# Fitting an antibody around an arginine

An arginine sits at the heart of this site on a bacterial cyclic nucleotide-binding domain-containing protein. Both chains of the starting binder, an antibody Fv, reach toward it. Every structure and binding change described here comes from computation, and none is measured.

Target: MAPSPETLAFLREVRLFAAFADADLLAVAELLRTRTLRRRQVLFREGDRGDEMFIVRRGTMLVSKEITGKVEQVLVRVEAGDFFGEMSLLDGSPRSASVQADTDATLLVLGRESLQVLTDHAPHAAAVFFYSMVQVFIERLRRSTLQVAEATRWGLEATGLDVDSR

Starting binder: VH: QVQLQQSGAEVKKPGSSVKVSCKASGGTFNSFGFSWVRQAPGQGLEWMGGIIYIYGTTNYAQKFQGRVTITADESTSTAYMELSSLRSEDTAVYYCAQTKSRVLKLDYWGKGTLVTVSS VL: SYVLTQPPSASGTPGQRVAISCSGSNSIGVLFAFHWYQQLPGAAPKLLIYSNSNRASGVPDRFSGSNSGTSASLAISRLQSEDEADYYCAADPLSDYTLVFGGGTKVTVL

The arginine is R15. Target residues carry no prefix, while H: and L: mark the binder's heavy and light chains, each numbered sequentially. Every trial is compared with the parent, the best design so far.

## H:R102K

Is there any binding penalty from H:R102K? None is predicted, and no bonus either, so the parent stays. In CDR-H3, the arginine hydrogen-bonds to R15 and A80 and rests against G81 and D82. Lysine keeps only D82, now as a salt bridge, while L:D96 gains a bridge to R142. The gains may offset the losses.

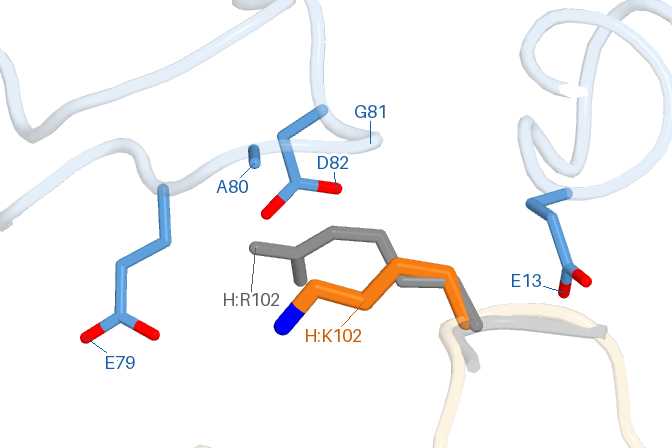
H:R102K near A80, G81 and D82, with the old side chain gray, the new one orange and target residues blue. Throughout, dashed lines are the polar contacts of just the one model drawn; the text goes by what most predictions agree on, which may be fewer bonds.

## L:S51V

Is L:S51V a favorable change for binding? No, it is predicted to be strongly unfavorable. This CDR-L2 serine hydrogen-bonds to the backbone of R12 and sits against A18. Valine is bulkier and has no hydroxyl, either of which could matter, but the variant cannot be placed reliably on the target.

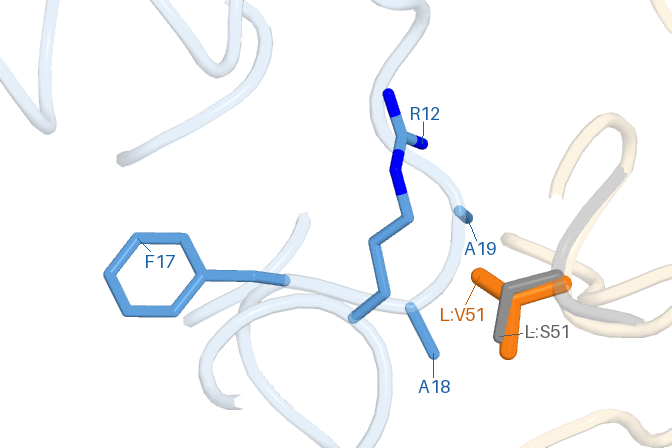
L:S51V laid onto the parent's pose, near R12 and A18.

## L:V30G

Where does L:V30G belong: stronger binder, weaker binder or no change? It is a stronger binder by prediction, and becomes the parent. This CDR-L1 position keeps its backbone hydrogen bond to Y131, while a few contacts disappear elsewhere, including the bond from L:N52 to A19. Glycine may let the loop relax, though the contacts don't explain the gain.

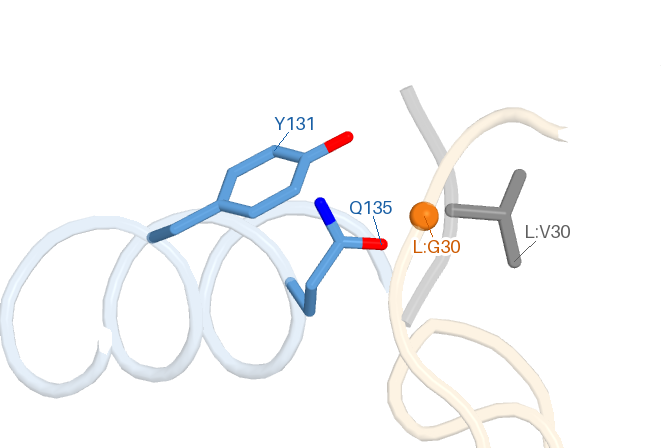
L:V30G beside Y131 and Q135.

## L:F32V/L:S51L/L:D92Q/L:Y97N

Does L:F32V/L:S51L/L:D92Q/L:Y97N damage binding? It does, and predicted binding suffers badly. In the parent, L:F32 grazes A19, L:S51 bonds to R12, L:D92 forms a salt bridge with R15, and L:Y97 lies against R15 and E139. Removing both a charge and a ring beside R15 could be costly, but with no dependable complex the blame cannot be assigned.

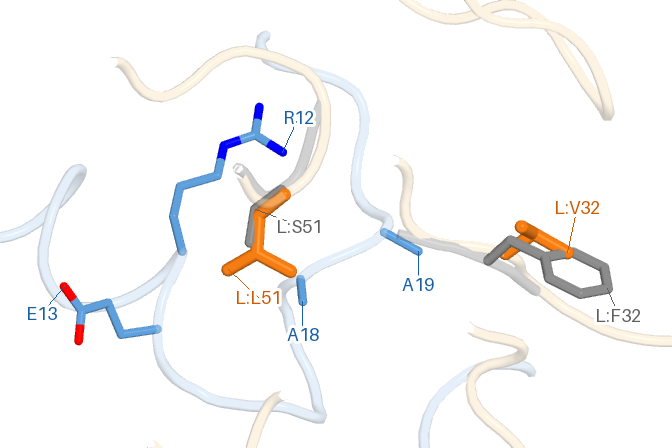
L:S51L and L:F32V laid onto the parent's pose, near R12, A18 and A19.

## L:S51K

With L:S51K present, would this be a poorer binder? Yes, a far poorer one in the prediction, with no convincing placement on the target. Serine nestles against R12 and A18 and hydrogen-bonds with R12. Lysine is probably too long for that space, and its positive charge may sit badly beside R12.

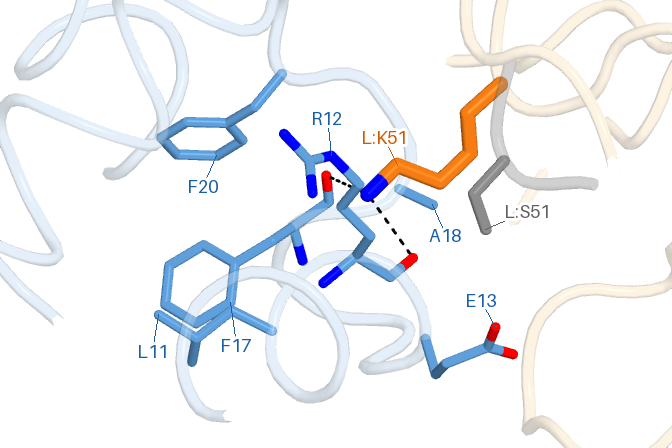
L:S51K with R12, E13 and A18.

## L:S95D

Does L:S95D carry a binding penalty? It brings neither a computed penalty nor a bonus, and the parent stays. The CDR-L3 aspartate keeps serine's contacts with Q135 and I138 and its backbone bond to R142, and adds a salt bridge to R142. The cost of pulling water away from those charges may cancel the benefit.

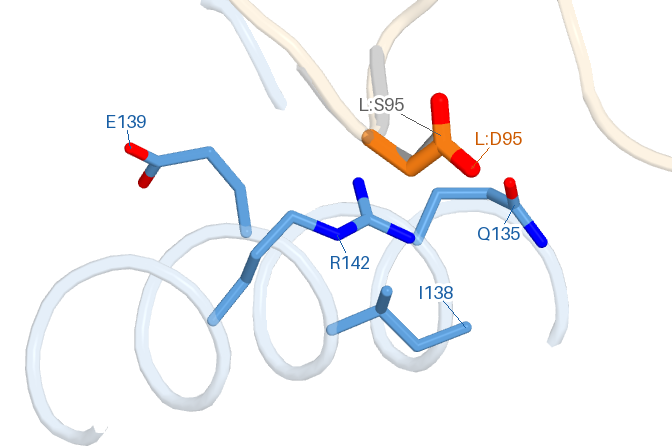
L:S95D among Q135, I138 and R142.

## H:Y55F/H:L104R/L:G29Y/L:S95T

Could H:Y55F/H:L104R/L:G29Y/L:S95T be called favorable for binding? No, the prediction is very unfavorable and yields no trustworthy complex. In the parent, H:Y55 leans on R143 and L:S95 meets Q135, I138 and R142, while H:L104 only brushes R15 and L:G29 only brushes Y131. A positive charge near R15 or a ring in place of glycine could be disruptive, but neither is tested alone.

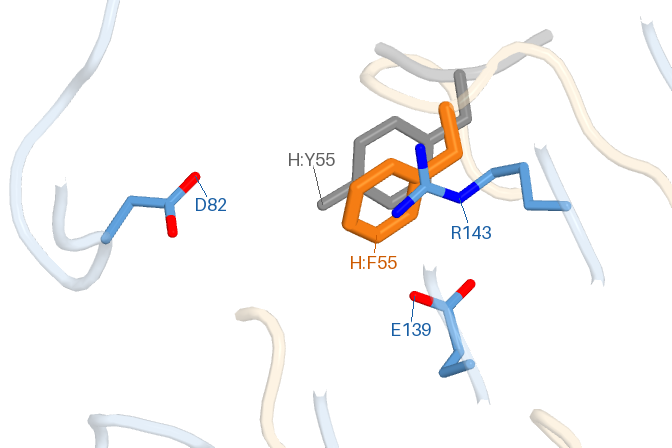
H:Y55F laid onto the parent's pose, near D82, E139 and R143.

## H:Y55D/H:K105N/L:L31W/L:S95N

Is the binder stronger, weaker or unchanged with H:Y55D/H:K105N/L:L31W/L:S95N? It is predicted to be much weaker. The substitutions replace the tyrosine against R143, the lysine against E13, the leucine against Y131, S132 and Q135, and the serine beside I138. Lost packing and crowding by tryptophan are both plausible, but the variant's position is too uncertain to tell.

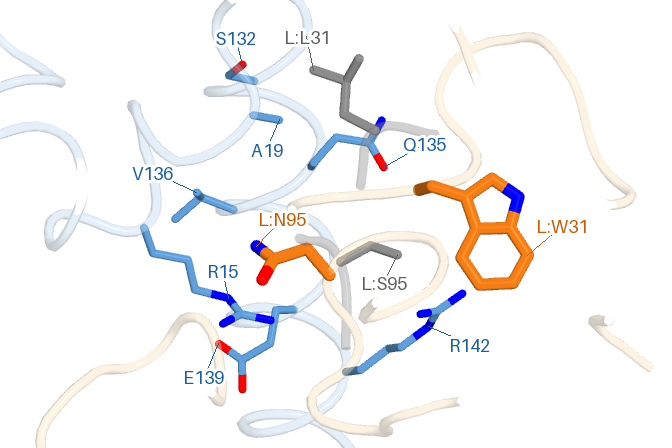
L:L31W and L:S95N laid onto the parent's pose, near S132, Q135 and R142.

## L:S51T

Does L:S51T harm binding? It does, with a large predicted loss. Threonine retains the hydrogen bond to R12's backbone and the contact with A18. However, it stops packing against R12, and its own backbone no longer bonds to that residue. Elsewhere, H:V103 leaves A18 and H:I54 reaches E79. Since valine and lysine also fare badly, small size seems essential here, even with a hydroxyl present.

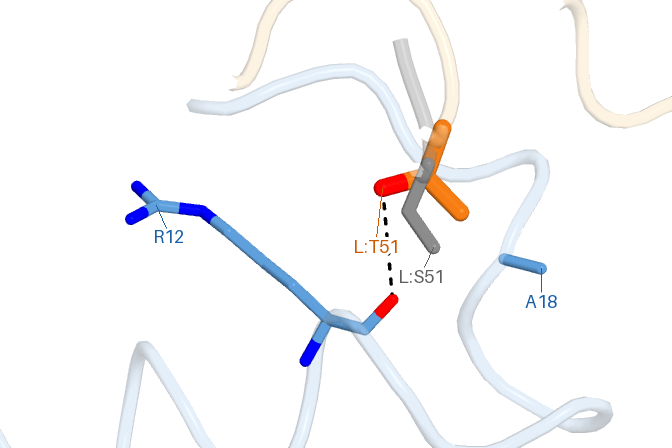
L:S51T beside R12 and A18.

## H:R102D

Suppose H:R102D were present: would the binder be poorer? Yes, it is expected to be far poorer. The arginine bonds to R15 through its backbone and, in this parent, forms a salt bridge with D82. With aspartate the binder docks differently, and this position meets G111, E113 and S114. Repulsion from D82 is a likely cause, consistent with lysine being tolerated.

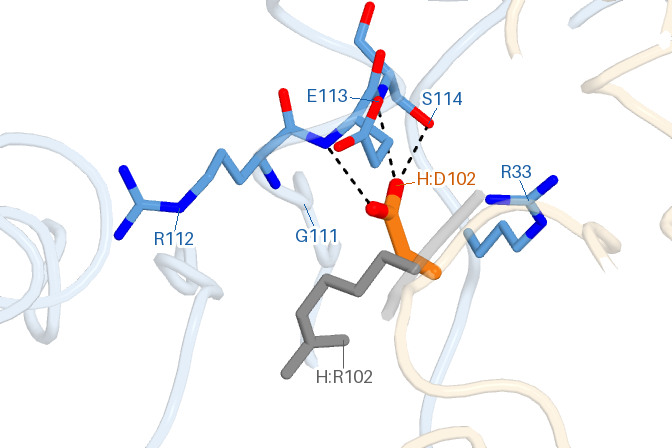
H:R102D near G111, E113 and S114, with the parent laid onto the variant's pose.

## L:G30V/L:D96S

Any binding penalty from L:G30V/L:D96S? Yes, a penalty is predicted. Both positions keep their backbone hydrogen bonds, to Y131 and R15 respectively, and bonds even appear elsewhere, so the contacts offer little explanation. Restoring valine undoes the earlier helpful substitution and probably contributes, while the effect of L:D96S is unknown.

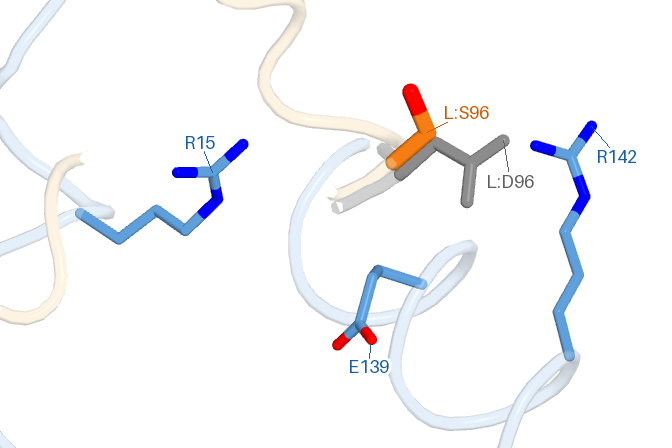
L:D96S with R15, E139 and R142.

## L:Y97H

Would L:Y97H be favorable for binding? No, it is computed to be unfavorable. Like tyrosine, the CDR-L3 histidine lies against R15 and E139. It also adds a hydrogen bond to E139, and L:N52 regains its bond to A19. The larger tyrosine ring may cover this patch better, though the contacts alone don't account for the loss.

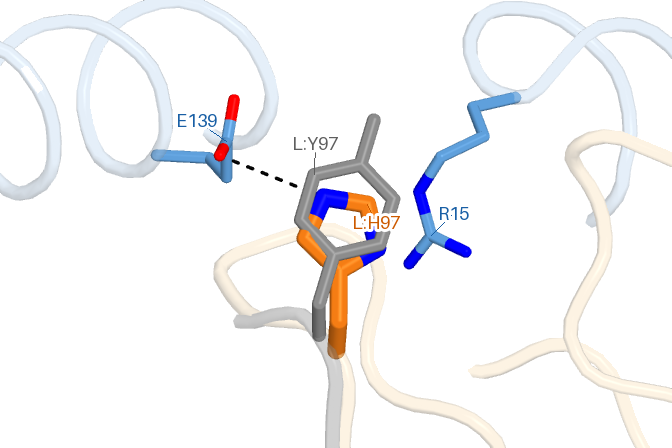
L:Y97H beside R15 and E139.

## H:F32Y/H:I54S/H:R102K/L:A33V

Which bin fits H:F32Y/H:I54S/H:R102K/L:A33V: stronger, weaker or no change? Predicted binding is stronger, and this becomes the parent. Neither H:F32 in CDR-H1 nor H:I54 in CDR-H2 touches the target consistently, but both replacements reach E79, the serine with a hydrogen bond. H:K102 forms salt bridges with E79 as well as D82, and L:V33 extends alanine's contact with A18 to A19.

Elsewhere, H:Y55 gains a hydrogen bond to D82 and L:Y50 loses its bond to E13. Surrounding the acidic E79 with hydroxyls and a positive charge plausibly helps. No single substitution earns the credit, and H:R102K alone makes little difference in the starting design.

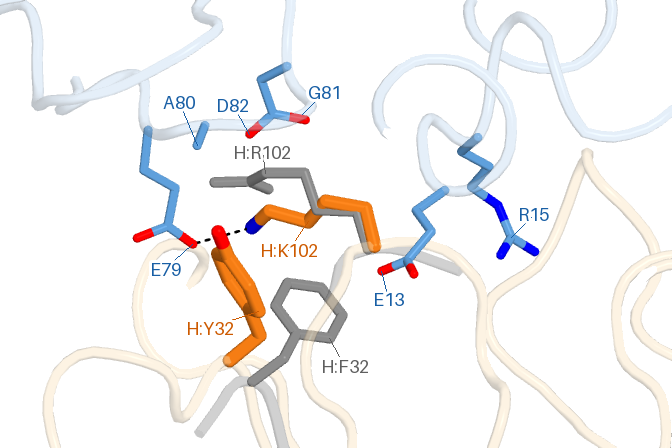
H:R102K and H:F32Y with E79, A80, G81 and D82.

## H:T58A/L:G30F/L:L31A/L:D96T

Is binding damaged by H:T58A/L:G30F/L:L31A/L:D96T? It is, according to the prediction. L:F30 rests on V128 and Y131, where glycine makes little contact, but L:A31 loses leucine's contact with S132 and its backbone bond to Q135. L:T96 gives up the backbone bond to R15, and neither H:T58 nor its replacement has a lasting contact. The CDR-L1 substitutions are reasonable suspects, though neither is isolated.

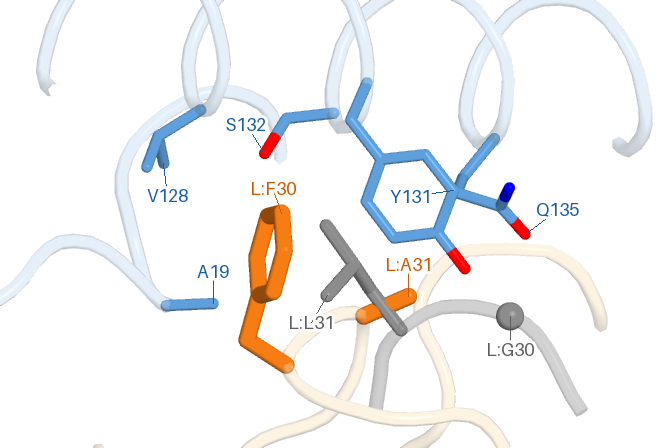
L:L31A and L:G30F near V128, Y131, S132 and Q135.

## H:F34L/L:D96T

If H:F34L/L:D96T were present, would binding be poorer? No, it is predicted to be better, and both substitutions are kept. The CDR-H1 position has no persistent target contact before or after. In CDR-L3, threonine trades aspartate's backbone bond to R15 for glancing contact with R15, E139 and R142. The loops may settle more comfortably, but the contacts reveal neither the cause nor which substitution matters.

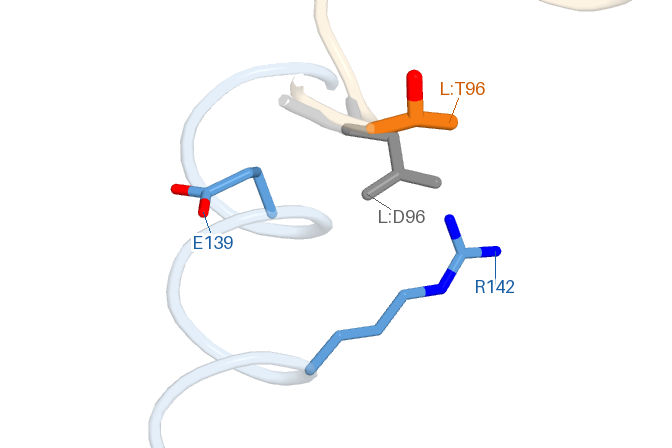
L:D96T near E139 and R142.

## H:F32Y/H:F34L/H:I54S/H:R102K/L:V30G/L:A33V/L:D96T

These substitutions together make the best design, whose predicted binding is far better than the start's and whose interface is confidently modeled.

Final binder: VH: QVQLQQSGAEVKKPGSSVKVSCKASGGTFNSYGLSWVRQAPGQGLEWMGGIIYSYGTTNYAQKFQGRVTITADESTSTAYMELSSLRSEDTAVYYCAQTKSKVLKLDYWGKGTLVTVSS VL: SYVLTQPPSASGTPGQRVAISCSGSNSIGGLFVFHWYQQLPGAAPKLLIYSNSNRASGVPDRFSGSNSGTSASLAISRLQSEDEADYYCAADPLSTYTLVFGGGTKVTVL

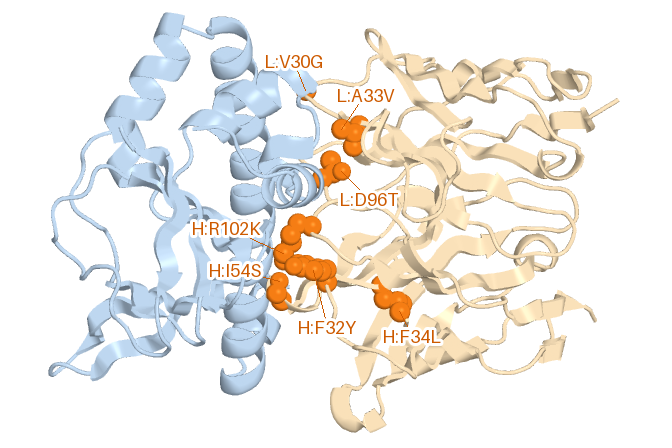
The whole final complex, with the target pale blue, the binder pale orange and side chains that differ from the start as orange spheres.

## What this target wants

Around R15, the predictions favor an acid at L:D92, backbone hydrogen bonds from L:P93 and L:L94, and a large aromatic ring at L:Y97. At the acidic E79 and D82, they favor a positive charge at H:K102, supported by hydroxyls at H:Y32, H:S54 and H:Y55. H:K105 supplies another positive charge opposite E13.

Elsewhere they prefer a small serine at L:S51 beside R12 and A18, glycine at L:G30, and moderate hydrophobic side chains at L:L31 and L:V33. They argue against enlarging L:S51, placing an acid opposite D82 or trading L:Y97 for histidine. An added hydrogen bond or salt bridge does not by itself guarantee better predicted binding.